Mutations in a minibinder against the Stage 0 sporulation protein A homolog

The target was the Stage 0 sporulation protein A homolog, with the sequence: MKILVVDDSNFVRSLVGKTLQINIPALELLMANNGVEGYNLYCTEKPDLIVMDLLMPEMNGWELIKKIREVDLNIKIIVLSADIQKATRDEIEQFGIIAFIHKPFNKEKAAQLINIVKEESGA

The starting minibinder had the sequence: PSKEELLRMYRHFVDAVTFALTRGDFEPLEKDEEFMKIFRKELRETKKFVEENFDKVIEALNQ

Modelled complex:
Amino acid sequence: MKILVVDDSNFVRSLVGKTLQINIPALELLMANNGVEGYNLYCTEKPDLIVMDLLMPEMNGWELIKKIREVDLNIKIIVLSADIQKATRDEIEQFGIIAFIHKPFNKEKAAQLINIVKEESGA
Amino acid sequence: PSKEELLRMYRHFVDAVTFALTRGDFEPLEKDEEFMKIFRKELRETKKFVEENFDKVIEALNQ
Repeated sequence: MKILVVDDSNFVRSLVGKTLQINIPALELLMANNGVEGYNLYCTEKPDLIVMDLLMPEMNGWELIKKIREVDLNIKIIVLSADIQKATRDEIEQFGIIAFIHKPFNKEKAAQLINIVKEESGA
Repeated sequence: PSKEELLRMYRHFVDAVTFALTRGDFEPLEKDEEFMKIFRKELRETKKFVEENFDKVIEALNQ
């Protein structure tokens, strides 16, 4: 399973990525530090699932989701974001986001993410 | 700095501080020297940004 992690914090990307890799060793991970790089990797590497932030420079997470949904209605999208970017139920349903996990990324949020990724891998 | 940048850097600082306060929850990562260098760099840089822009950050949070 190939997962793209998009977050402009090198620390958060590393924390999320290593947490996933430790708990699901078979994962292939891709890292992007903004929406533009995220979209380019989506196009070239064709990941199975994206874990993304919303508050990012260049292209924010909502812009990235909209751009992907113009060409792909099926890729699995998990949002990991701070409370200042709140999504309504309608926005979550409209864009087909499978989970919205609020930062800060603690033990509870890590377990939530790990469980969702395990379910989506067909385990 | 823009309101978006102020909020983004504040959230990066909060993420780093949260890890510092709860890193017993991430025990394998505490032993990962490469990861810990990334963590310390993030904490140092975001702390400096928030200190230098403190009043603007507080104002942005109150909106």

All structures and binding outcomes described here were computed, and none was measured.

1. The first round combined F35Y and F39I, which were predicted to weaken binding greatly relative to the parent (the best design so far, here the starting one). In binder helix 3, F35 had rested against target F11, S14, L15 and K18, and F39 against target F11. The variant could not be placed reliably on the target. The mutations may have disrupted this largely nonpolar patch, but their effects could not be separated.

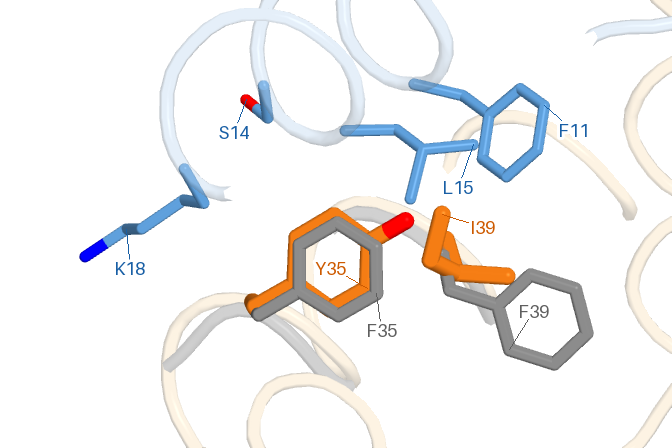
F35Y and F39I, with old side chains in gray, new ones in orange, and target F11, S14, L15 and K18 in blue. In every panel, a dashed line is a polar contact in that particular model; the text follows the consensus of the predictions, so the two can differ.

2. Given E42P, the variant was expected to fall far short of the parent in binding. E42, in helix 3, had hydrogen-bonded to target S9 and lain against target F11. Proline made no lasting contact, and the binder sat differently on the target. Both the lost bond and proline's tendency to break helices may have contributed.

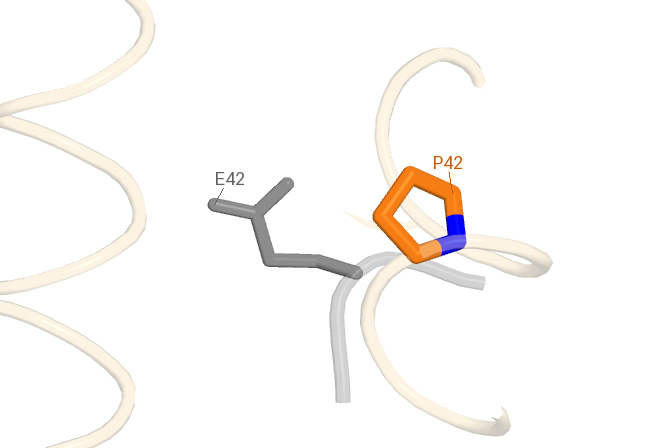
E42P, with the old binder superimposed on the new pose and no target residue near enough to draw.

3. With D15W and E42L, predicted affinity diminished. In helix 1, tryptophan lay against target V12, K103 and P104 but gave up the aspartate's salt bridge to K103. Leucine kept contact with target F11 without the hydrogen bond to S9, and binder R8 and R11 also lost packing. Added nonpolar surface apparently did not compensate for these losses.

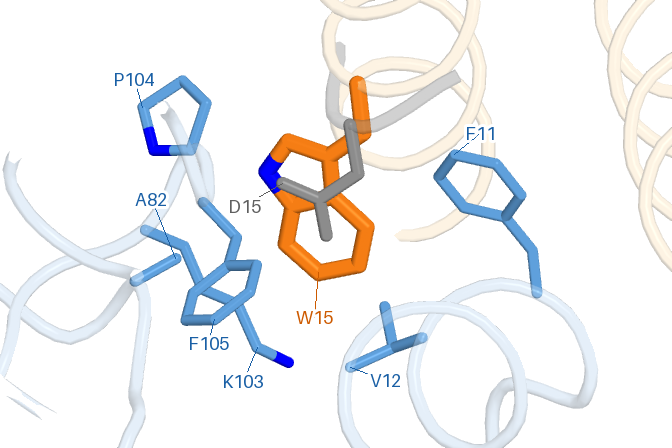
D15W among target F11, V12, A82, K103, P104 and F105.

4. Modelled binding after A16M and E42D was far worse than that of the parent. Methionine in helix 1 packed against target F11, which alanine had only grazed, while binder I38 lost its contact with that residue. The shorter aspartate bonded to the backbone of target F11 instead of to S9. Losing the S9 bond was again a plausible cost, although neither mutation was tested alone.

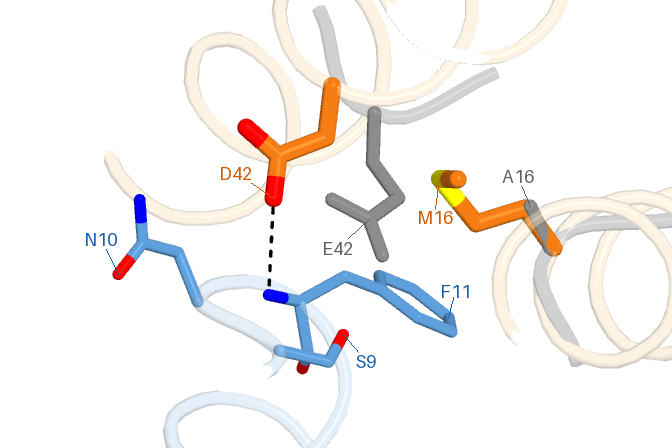
E42D and A16M beside target S9, N10 and F11.

5. On introducing E4D and R8L in helix 1, computed binding went down. Leucine stayed against target D8, L55 and P57 but lost the arginine's salt bridge to D8 and its contact with M56. Binder position 4 lost only a marginal contact with target L55, which made the missing charge pair the likelier explanation.

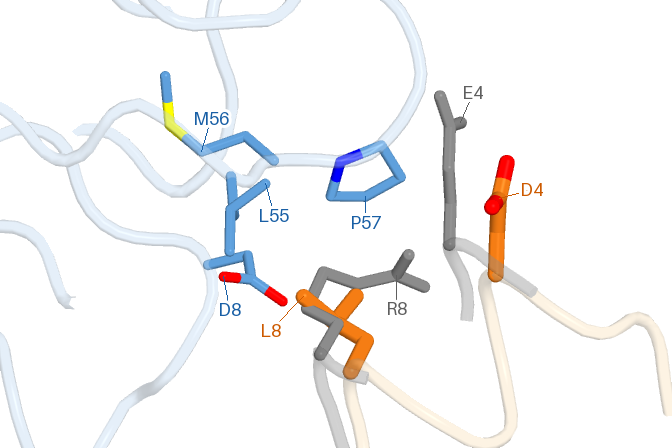
R8L and E4D near target D8, L55, M56 and P57.

6. After F35M, the binder was predicted to bind about as before, and the parent was kept. Methionine retained target L15 and K18 but no longer reached F11 or S14. New contacts elsewhere, including a salt bridge from binder E34 to target K18, may have offset the loss. An aromatic ring thus seemed dispensable here.

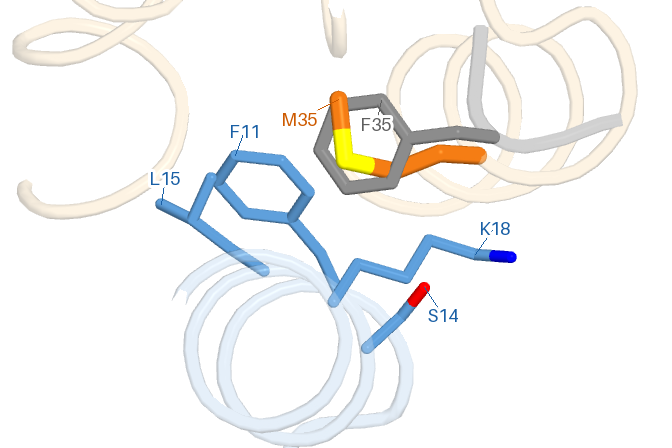
F35M facing target F11, S14, L15 and K18.

7. F19A weakened predicted binding. The helix 1 phenylalanine had spanned target F11 and L15, whereas alanine reached only F11. Binder E34, I38 and E42 gained contacts, but these apparently could not replace a large side chain covering both hydrophobic residues.

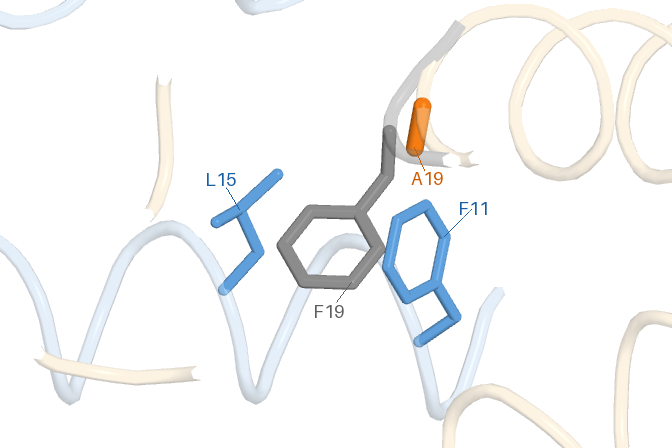
F19A next to target F11 and L15.

8. Given E4D and R11K, the variant was expected to roughly equal the parent in binding, and it was not carried forward. In helix 1, lysine kept the arginine's contact with target A82, reached L55 and formed a salt bridge with D53. Binder D4, like E4, only brushed target L55. The extra contacts brought no evident benefit, but the tolerance of E4D here added to the suspicion against R8L in round 5.

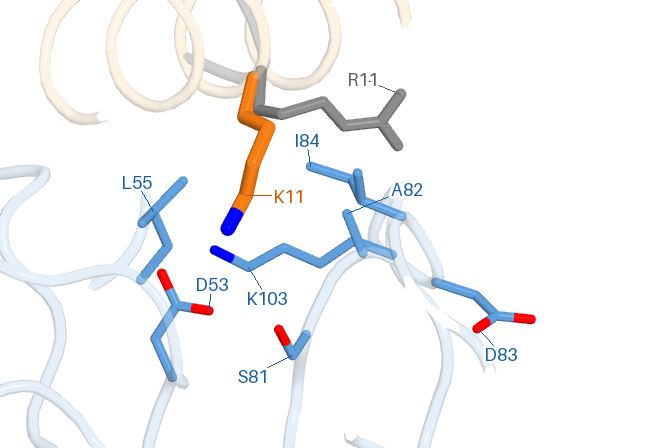
R11K with nearby target residues, including D53, L55, A82 and K103.

9. With A16M and F35L, predicted affinity was retained, and the parent stayed unchanged. Leucine touched the same target residues as phenylalanine, consistent with position 35 accepting an aliphatic side chain. Binder M16 again met target F11, while binder E42 lost its packing there. Since A16M was tolerated in this pairing, E42D became the more probable cause of the decline in round 4.

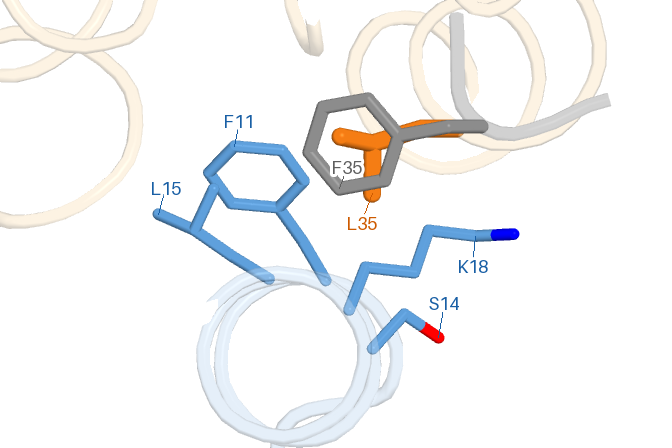
F35L against target F11, S14, L15 and K18.

10. Modelled binding after D15E and F35M was on par with that of the parent, and neither mutation was kept. Glutamate lost the salt bridge to target K103, but it lay along V12, K103 and P104 and hydrogen-bonded to the backbone of F105. Methionine behaved as in round 6. The salt bridge therefore appeared replaceable, at least when another polar contact formed.

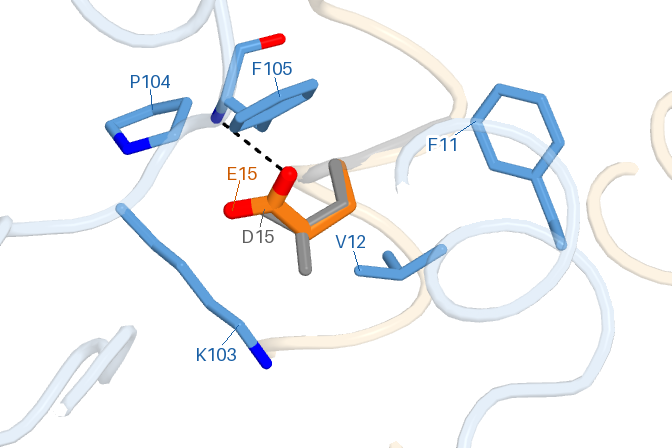
D15E alongside target F11, V12, K103, P104 and F105.

11. When I38R and E42D were introduced in helix 3, computed binding fell steeply. Arginine preserved the contacts with target N10 and F11 and added a hydrogen bond to S14. Aspartate still touched target F11 but made no bond to S9, and binder D32 lost packing against target K18. The result fitted a need for the reach of glutamate at position 42, although a cost from arginine could not be excluded.

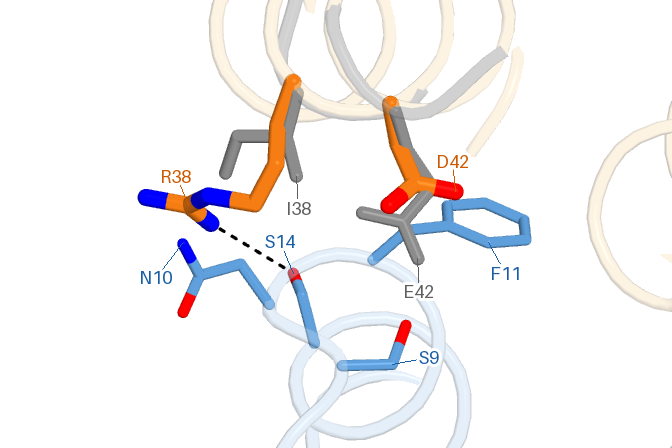
I38R and E42D near target S9, N10, F11 and S14.

12. After L29Q, the binder was expected to bind much as before, so leucine was retained. In helix 2, glutamine maintained the contacts with target K18 and I22, reached L15 and hydrogen-bonded to T19. The site seemed to accept a polar side chain of similar size, perhaps because the new bond repaid the cost of shedding water.

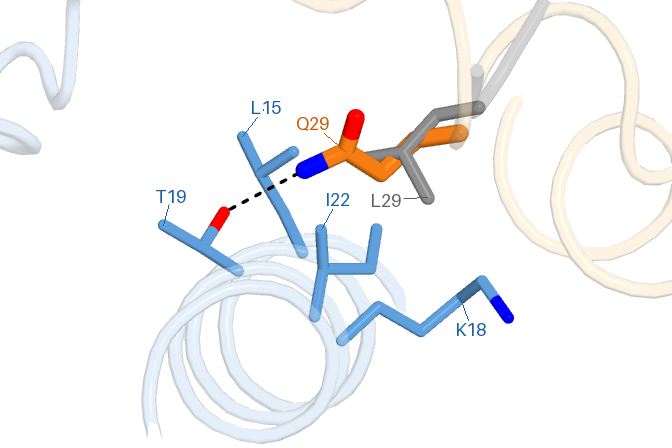
L29Q among target L15, K18, T19 and I22.

13. R23P was predicted to strengthen binding, and this variant became the parent. Neither arginine nor proline made a persistent target contact from this binder loop. Elsewhere, binder A16 settled against target F11, binder L29 reached target L15, and binder D25 bonded to the backbone of target K107, although binder D32 lost packing against target K18. Proline restricts the backbone and may have held the loop in a shape that seated nearby residues better.

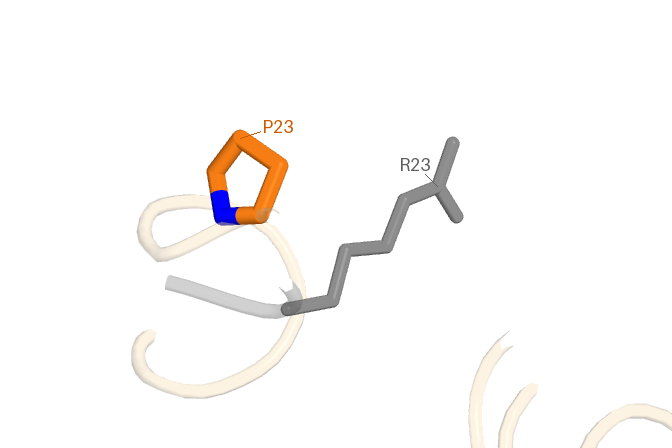
R23P, with no target residue near enough to draw.

14. Given F35W, the variant was expected to fall short of the new parent in binding. Tryptophan lay against target F11, L15 and K18 and hydrogen-bonded to S14. However, binder A16 lost target F11, binder D32 lost its salt bridge to target K18, and binder D25 came near the like charge of target E108. Since methionine and leucine had been tolerated, the larger ring probably crowded the site.

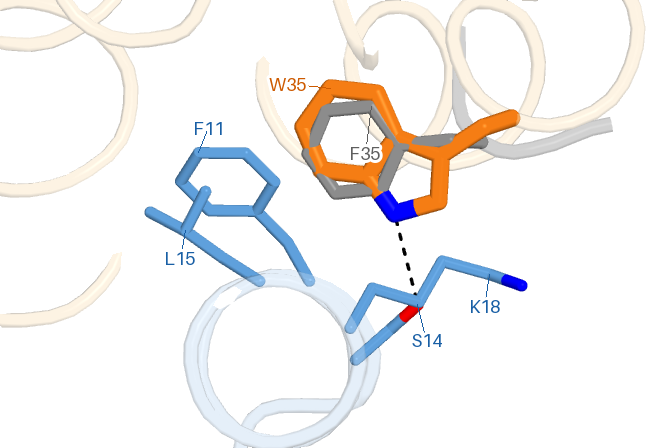
F35W beside target F11, S14, L15 and K18.

15. With D25P and I38M, predicted affinity was greatly diminished. In the binder loop, proline still touched target K107 but lost the aspartate's hydrogen bond to its backbone. Methionine kept target N10 and F11 and added S14. The missing bond or a strained loop could explain the decline, though the two mutations were not separated.

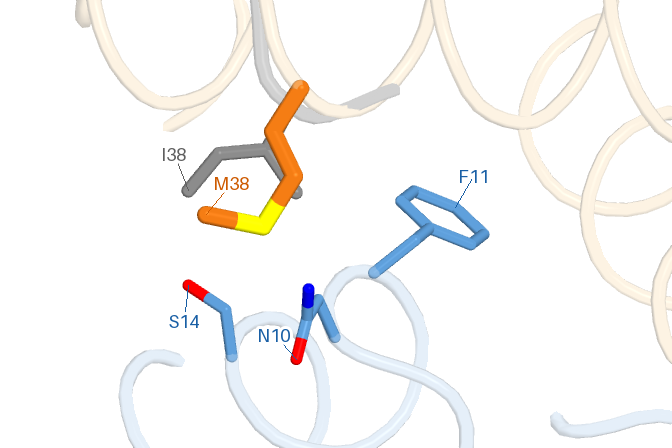
I38M next to target N10, F11 and S14.

16. Modelled binding after T18H and P28E was better than that of the parent, and both mutations were carried forward. In helix 1, histidine rested on target P104, as threonine had. In helix 2, glutamate packed against target I22, which proline had scarcely reached, and binder E42 gained a hydrogen bond to the backbone of target N10. Fuller packing or a more regular helix may have helped, but neither mutation could be credited alone.

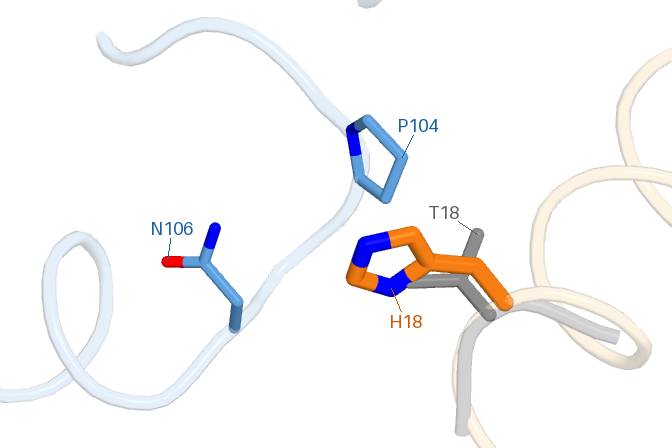
T18H near target P104 and N106.

The best design overall carried R23P, T18H and P28E. It was predicted to bind far better than the starting design, and its interface was modelled with confidence.

Its sequence was: PSKEELLRMYRHFVDAVHFALTPGDFEELEKDEEFMKIFRKELRETKKFVEENFDKVIEALNQ

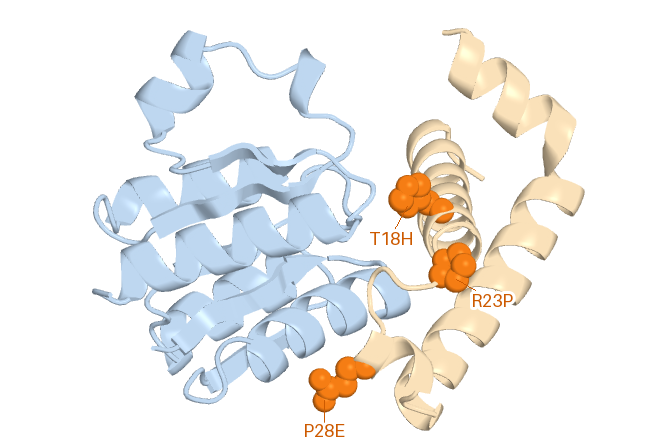
The final complex, with the target in pale blue, the binder in pale orange, and side chains that differ from the start as orange spheres.

Taken together, the predictions favored a binder that covered target F11 and L15 with nonpolar side chains, supplied chiefly by binder F19, F26, L29, F35, I38 and F39. Position 19 did better with a large ring than with alanine. Position 35 accepted phenylalanine, leucine or methionine, and position 29 also accepted glutamine. Around this core, the favored polar contacts ran from binder E42 to target S9, from binder R8 to target D8, and from binder D25 to the backbone of target K107, although the evidence came mostly from paired mutations. Binder H12 also bonded to target D8 but, like binder F26, was never varied.

The predictions further favored proline at binder loop position 23, and H18 together with E28. They disfavored tryptophan at position 35, the F35Y and F39I pair, and every variant that replaced binder R8, D25 or E42. Extra contacts alone were a poor guide, as predicted gains came only where the nonpolar core and these polar residues were left in place.